# Mutating a minibinder against PurS

The target is phosphoribosylformylglycinamidine synthase subunit PurS from Synechococcales.

Target sequence: MPRYQARVLVHLRPSVLDPAGEAARAAASRLGVEGVERLRIGKAVELEVEASDEAEARRNLELLSDRLLANPVIENWTLELTQS

Starting binder sequence: MTRKEAEERYKKAIKEYGLSEIGAAIAYKALDTFFFMEKLLGVKFSDEVFIKISEKAMKFIEANKDNDAYLLSKDLDFRIGMQSFLLEEKEKQ

Predicted structure:
Amino acid sequence: MPRYQARVLVHLRPSVLDPAGEAARAAASRLGVEGVERLRIGKAVELEVEASDEAEARRNLELLSDRLLANPVIENWTLELTQS
Amino acid sequence: MTRKEAEERYKKAIKEYGLSEIGAAIAYKALDTFFFMEKLLGVKFSDEVFIKISEKAMKFIEANKDNDAYLLSKDLDFRIGMQSFLLEEKEKQ
């Protein structure tokens, strides 16, 4: 069965305040790194899946992303998929 | 207490906690995760199982209602824990 490598990037929707990002931006300024205007923190989830074809792999990974990896009310996700 | 009463208790508590947009989204996603797992696994868990897991969720959210960064950092982990617990409960059936 073909094997696929995937990367799911999960990040807050632009309209949602990122409290960890704001804290990190303030810390950057305190360290003397100025000019950081927007800092957004997300999650990178890397995984491998077996599927009969790319369409099935994508369908399963989209389900996983929507139902487990992200909270779609406040987060967006993107999927990068390659055949191993 | 029935599952229906526990679900209504959960929703009422979440409103009363005064959560931010982030907190509310995390709280309702936890509830949605339980029902999604029943659908995915093709089972209906006992009312006691729902009561127990909803109480754990309420305690977690209430304890952290003023700390969105922490809630966000633990959201996935909490939902994975829910899924693990429910998988173990299915194994008992």
């Amino acid at each position: 069965m073909p094997r696929y490598q995937a990367r799911v990037l999960v990040h807050l929707r632009p309209s949602v305040l990122d409290p960890a990002g704001e804290a990190a931006r303030a810390a950057a300024s305190r360290l003397g790194v100025e000019g950081v205007e927007r800092l957004r923190i997300g999650k990178a989830v890397e995984l491998e899946v077996e599927a009969s074809d790319e369409a099935e792999a994508r369908r399963n990974l989209e389900l996983l992303s929507d139902r487990l990896l992200a909270n779609p009310v406040i987060e967006n996700w993107t999927l990068e998929l390659t055949q191993s | 207490m029935t599952r229906k009463e526990a679900e209504e208790r959960y929703k009422k508590a979440i409103k009363e906690y005064g959560l931010s947009e982030i907190g509310a989204a995390i709280a309702y996603k936890a509830l949605d995760t339980f029902f999604f797992m029943e659908k995915l696994l093709g089972v209906k868990f006992s009312d006691e199982v729902f009561i127990k897991i909803s109480e754990k969720a309420m305690k977690f959210i209430e304890a952290n209602k003023d700390n969105d960064a922490y809630l966000l950092s633990k959201d996935l982990d909490f939902r994975i824990g829910m899924q693990s617990f429910l998988l173990e409960e299915k194994e008992k059936q």

All structures and binding effects here are model predictions, so experiments might show something different.

## Alanine 69 to glutamate

Binder Ala69, in helix 4, rests against target Pro19 and Ala20. Under the mutation to glutamate, the predicted interface becomes neither stronger nor weaker, and the starting design remains the running best. Glu69 keeps only the Ala20 contact, which suggests some tolerance here.

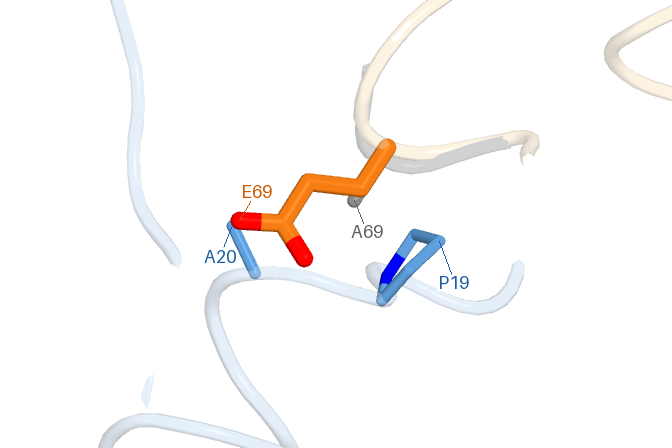
Alanine 69 to glutamate beside target Pro19 and Ala20, with the old side chain gray, the new one orange and target residues blue. Only one of the repeated predictions is pictured each time, with dashes for its possible hydrogen bonds; some don't hold up in repeat predictions, and the text doesn't count them.

## Aspartate 32 to phenylalanine, arginine 79 to glutamate

Binder Asp32 forms a salt bridge with target Arg67, and binder Arg79 hydrogen-bonds to the backbone of target Leu68. Let's talk about replacing both: it hurts predicted binding. The mutant cannot be placed reliably on the target. Phenylalanine has no charge and glutamate cannot donate that hydrogen bond, so either could be responsible.

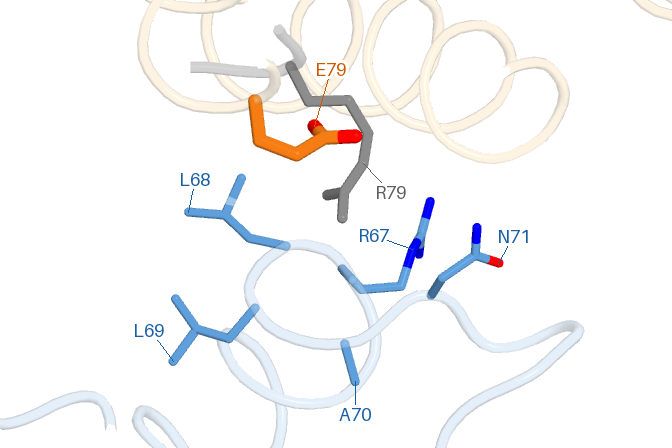
Arginine 79 to glutamate, with target Arg67, Leu68 and Asn71.

## Isoleucine 22 to tryptophan, phenylalanine 36 to glutamine, leucine 72 to arginine

Binder Ile22 touches target Val16 and Pro19, Phe36 lies against target Arg67, and Leu72 meets target Leu12 and Pro19. If these mutations are engineered in, the target is expected to find the binder a looser partner. No dependable arrangement emerges, perhaps because these nonpolar contacts tolerate extra bulk or polarity poorly.

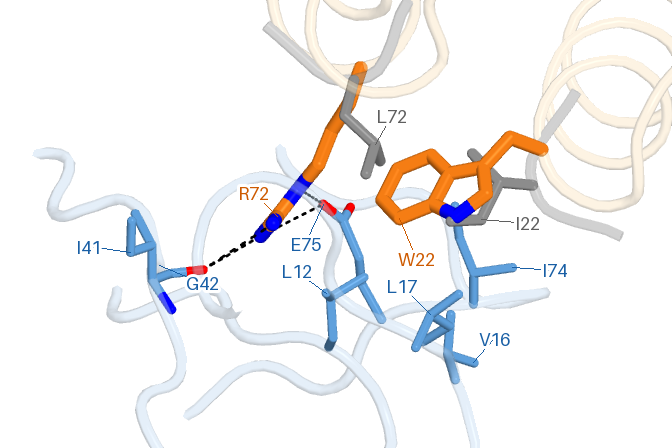
Leucine 72 to arginine and isoleucine 22 to tryptophan, with target residues including Leu12, Val16 and Ile74.

## Glutamate 55 to aspartate

Binder Glu55, in helix 3, has no lasting contact with the target. Under the change to aspartate, modelled binding stays about the same, and the mutation is not kept. Asp55 probably sits too far away to matter.

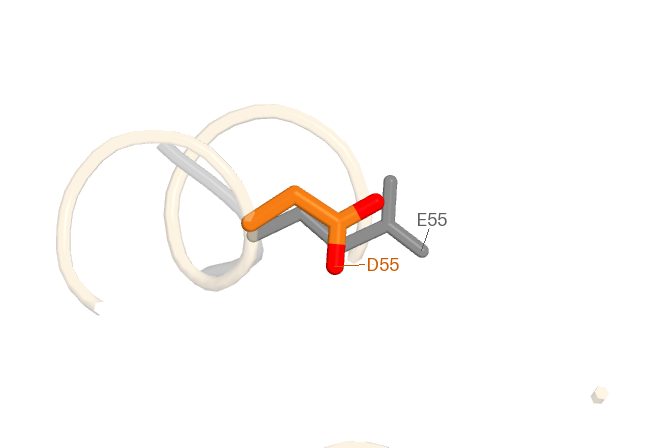
Glutamate 55 to aspartate, with no target residue near enough to draw.

## Alanine 25 to histidine, aspartate 75 to asparagine

Binder Ala25 makes a backbone hydrogen bond to target Asn71 and nestles against target Val73 and Ile74. Binder Asp75 lies near the like charge of target Glu75. Consider the two mutations together: they hurt predicted binding. The binder's placement becomes uncertain. Histidine may crowd a tight spot, though the asparagine could also contribute.

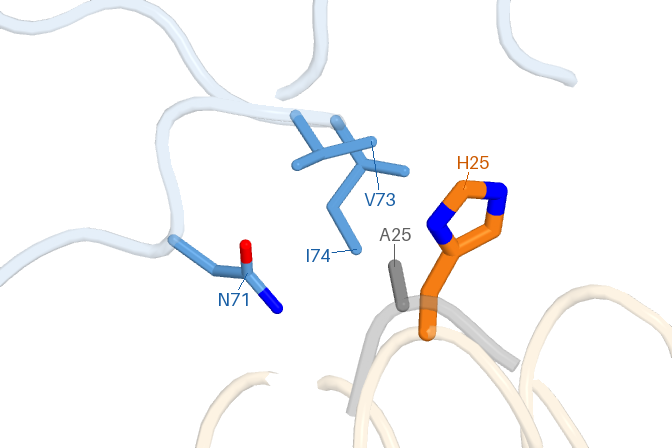
Alanine 25 to histidine, laid onto the earlier design's pose, with target Asn71, Val73 and Ile74.

## Aspartate 68 to valine, aspartate 75 to glutamate, isoleucine 80 to valine

Binder Asp68 grazes target Pro19, Asp75 neighbours target Glu75, and Ile80 brushes target Leu68. With all three replaced, the target is predicted to find the binder a looser partner. There is no trustworthy complex to inspect, but a longer acid at binder position 75 might bring the negative charges closer.

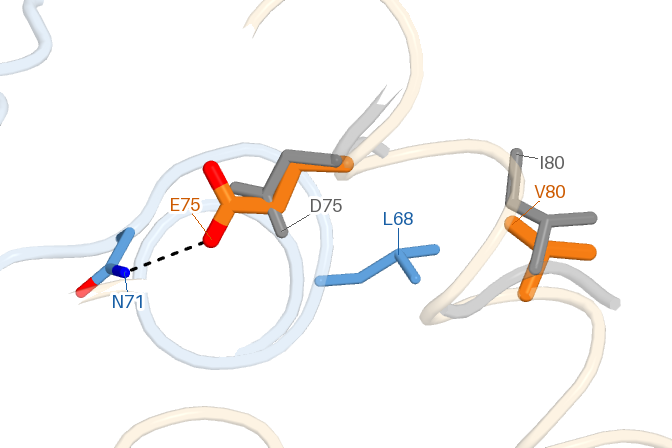
Aspartate 75 to glutamate and isoleucine 80 to valine, with target Leu68 and Asn71.

## Methionine 82 to isoleucine

Binder Met82, in helix 4, does not consistently reach the target. Under the mutation to isoleucine, the computed interface is about as strong as before, so the running best stands. Ile82 also finds no regular partner, which likely explains the indifference.

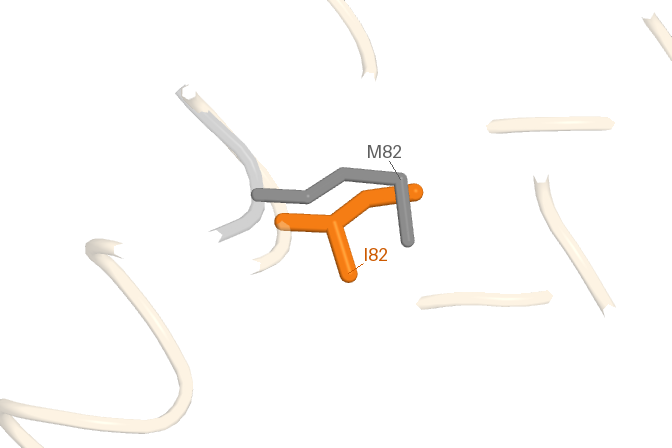
Methionine 82 to isoleucine, with no target residue in drawing range.

## Aspartate 32 to asparagine, aspartate 68 to leucine

Binder Asp32 pairs with target Arg67, while Asp68 skims target Pro19. Let's talk about removing both acids: it harms modelled binding. The mutant has no well-defined position on the target. Asparagine keeps the shape of aspartate without its charge, so losing the salt bridge is a plausible cause, although leucine's effect cannot be separated.

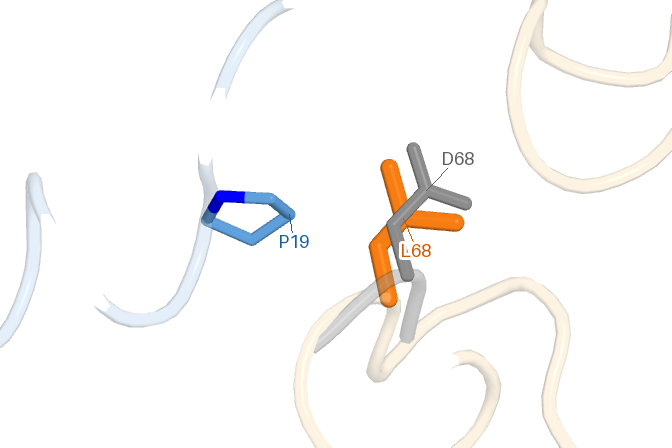
Aspartate 68 to leucine, with target Pro19.

## Glutamate 21 to tyrosine, alanine 25 to tryptophan, alanine 69 to tryptophan

Binder Glu21 lightly touches target Val16 and Ile74. Ala25 sits against target Asn71, Val73 and Ile74, and Ala69 against target Pro19 and Ala20. If all three become aromatic, the target is expected to find the binder a looser partner. No convincing fit appears, possibly because tryptophan cannot occupy the close approach at position 25.

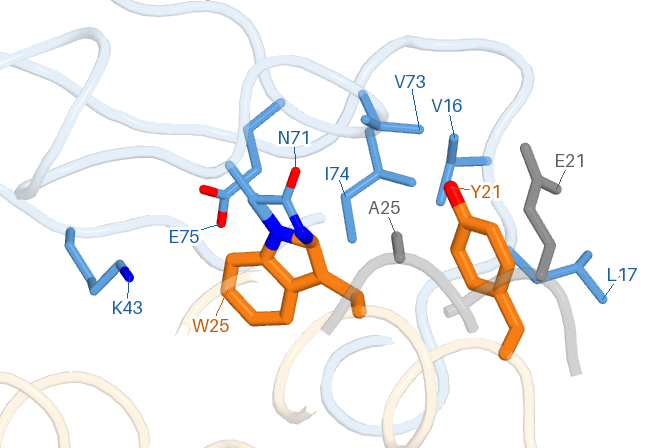
Alanine 25 to tryptophan and glutamate 21 to tyrosine, with target Val16, Asn71, Val73 and Ile74.

## Isoleucine 26 to leucine, aspartate 32 to asparagine

Binder Ile26 just reaches target Asn71, and Asp32 bridges to target Arg67. Under these mutations, the predicted interface becomes weaker, and the starting design is still the running best. As in each mutant lacking Asp32, the binding geometry is unresolved. This implicates the salt bridge, though Asp32 is never changed alone.

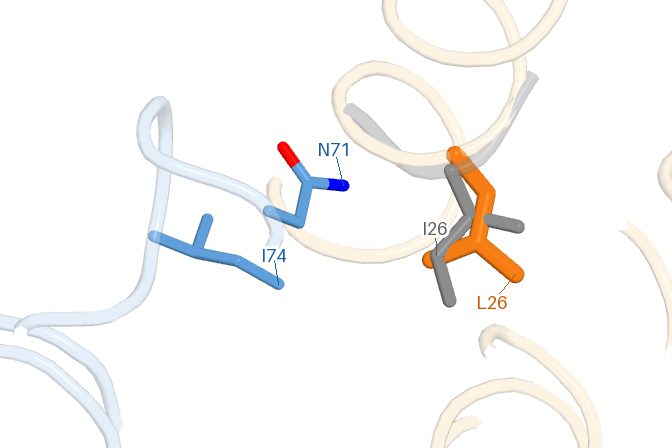
Isoleucine 26 to leucine, with target Asn71 and Ile74.

## Glutamate 21 to leucine, lysine 39 to glutamate

In helix 2, binder Glu21 grazes target Val16 and Ile74, while Lys39 has no regular target partner. Let's talk about this pair: it helps predicted binding, and the mutant becomes the running best. Leu21 settles against target Ile74, and Glu39 brushes target Arg67. A better hydrophobic match, a more complementary charge or both could explain the gain.

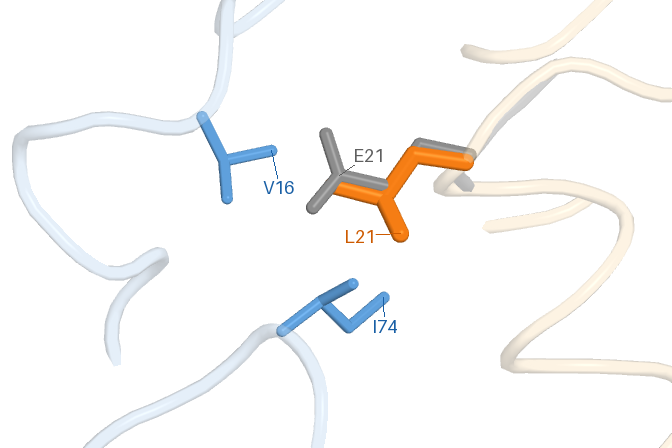
Glutamate 21 to leucine, with target Val16 and Ile74.

## Lysine 29 to alanine

Binder Lys29 hydrogen-bonds to the backbone of target Asp66 and lies along target Asn71, close to the positive target Arg67. If alanine is engineered in, the target is predicted to find the binder a tighter partner, and the mutation is carried forward.

Ala29 meets target Pro72, binder Asp75 gains a hydrogen bond to target Asn71, and binder Leu21 shifts from target Ile74 to Val16. Relief of repulsion and a closer fit probably outweigh the lost bond.

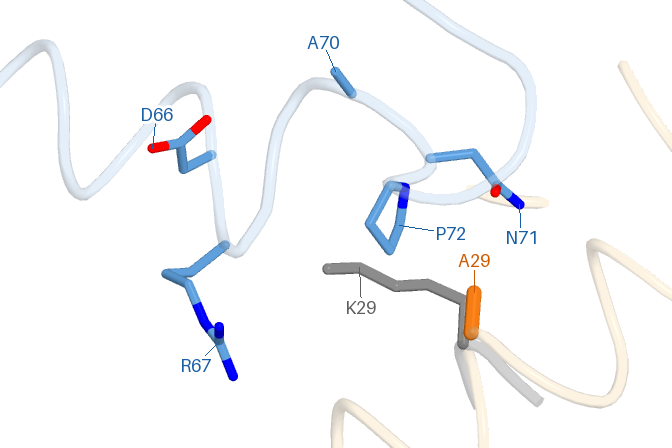
Lysine 29 to alanine, with target Asp66, Arg67, Asn71 and Pro72.

## Leucine 76 to isoleucine, glutamine 83 to asparagine

Binder Leu76 rests on target Leu68, and Gln83 skims target Arg67 and Leu68. Under these mutations, the modelled interface becomes weaker, so neither is kept. Ile76 touches target Lys43, Leu68 and Leu69, binder Asp68 settles against target Pro19, and Asn83 falls out of steady contact. The contacts do not clearly explain the decline: touching more residues need not mean fitting better.

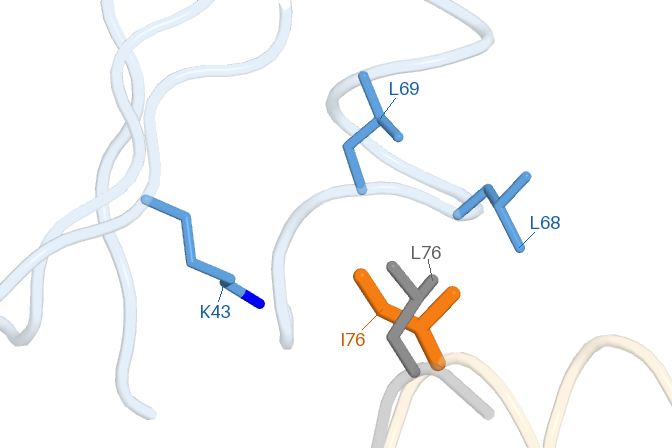
Leucine 76 to isoleucine, with target Lys43, Leu68 and Leu69.

## Alanine 69 to asparagine, aspartate 75 to asparagine

Binder Ala69 now touches target Pro19, while Asp75 lies against and hydrogen-bonds to target Asn71, near target Glu75. Consider asparagine at both: it hurts predicted binding greatly, and the running best stands.

Asn69 contacts target Pro19 and Ala20 and bonds to the latter's backbone, but Asn75 only grazes target Asn71 and Glu75. Binder Ala29 loses target Pro72, although binder Leu76 and Arg79 gain contacts. The lost bond to Asn71 may matter more than the repulsion removed.

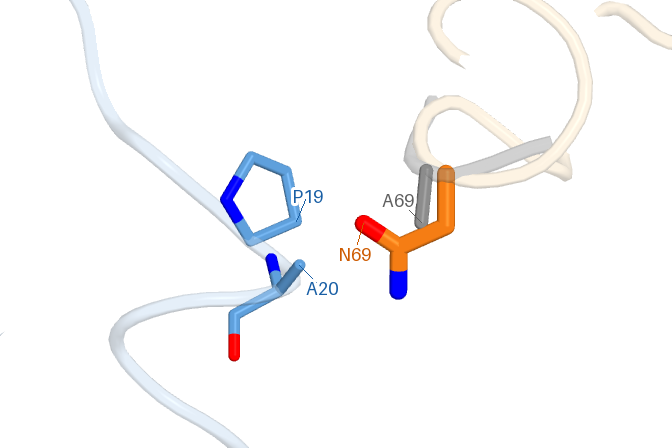
Alanine 69 to asparagine, with target Pro19 and Ala20.

## Alanine 69 to glutamate, phenylalanine 78 to isoleucine

Binder Ala69 sits against target Pro19, and Phe78 has no persistent target contact. If both mutations are introduced, the target is expected to find the binder a tighter partner, making this the running best.

Glu69 reaches target Pro19 and Ala20, Ile78 stays off the interface, and binder Ala29 loses target Pro72. Glutamate alone is neutral in the starting design, so the gain may reflect the altered background, an indirect effect of Ile78, or both.

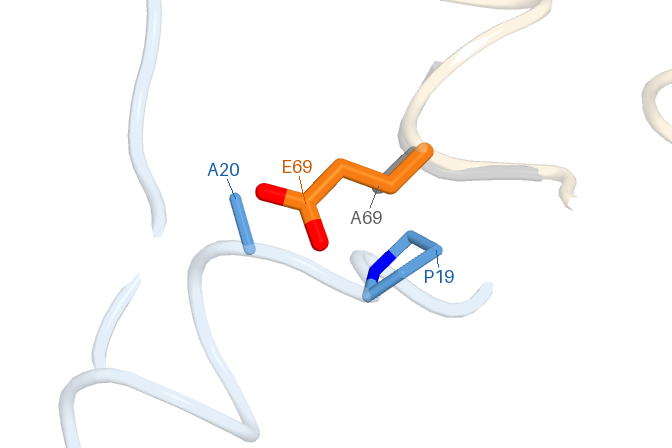
Alanine 69 to glutamate, with target Pro19 and Ala20.

## Lysine 11 to glutamate, alanine 25 to glycine, methionine 82 to isoleucine

Binder Lys11 and Met82 lack steady target contacts, whereas Ala25 bonds to target Asn71 and presses against target Val73 and Ile74. Under these mutations, the predicted interface becomes stronger, and all three are kept.

Gly25 only brushes those target residues, and Glu11 and Ile82 remain unengaged. However, binder Ala29 regains target Pro72, and Arg79 now rests on target Asn71. Glycine may let helix 2 settle differently. Ile82 alone is neutral in the starting design, but no mutation here can take sole credit.

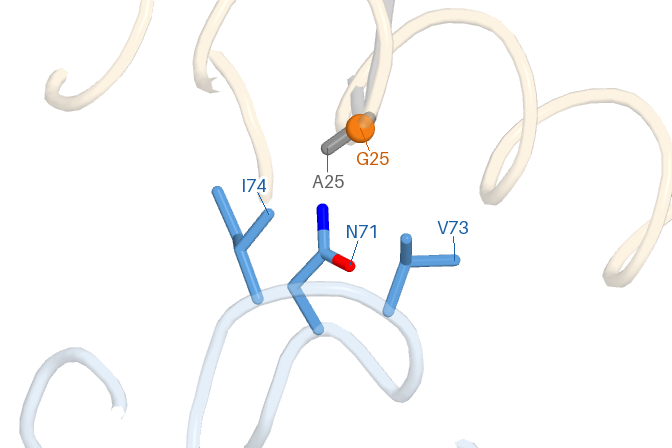
Alanine 25 to glycine, with target Asn71, Val73 and Ile74.

## The overall best design

This last mutant is the overall best, predicted to bind far better than the start and with a confidently modelled interface. It carries Glu11, Leu21, Gly25, Ala29, Glu39, Glu69, Ile78 and Ile82.

Final sequence: MTRKEAEERYEKAIKEYGLSLIGAGIAYAALDTFFFMEELLGVKFSDEVFIKISEKAMKFIEANKDNDEYLLSKDLDIRIGIQSFLLEEKEKQ

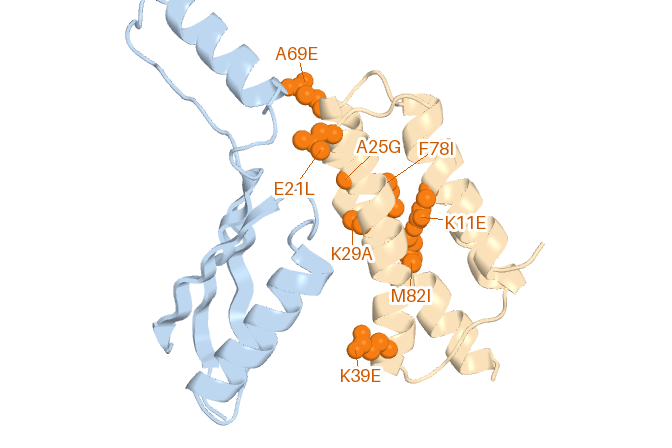
The whole final complex, with the target pale blue, the binder pale orange and side chains that differ from the start as orange spheres.

## What this target wants from a binder

The predictions favor hydrophobic contacts from binder helices 2 and 4. Leu21 and Ile22 cover target Val16, with Ile22 also reaching target Pro19. Phe36 meets target Leu63 and Arg67, Leu72 meets target Leu12, and Leu76 meets target Leu68.

They also favor keeping the binder's polar anchors: Asp32 for target Arg67, Asp75 for target Asn71, and Arg79 for the backbone of target Leu68. Glu69 fits against target Pro19 and Ala20, bonding to the latter's backbone in the final model. Small side chains suit binder positions 25 and 29, which face the target loop from Asn71 to Ile74.

The clearest thing to avoid is lysine at binder position 29, near target Arg67. Less certainly, since the evidence comes from combined mutations, the predictions disfavor bulk at binder position 25, replacing Asp32 or Asp75, and disturbing the established hydrophobic contacts.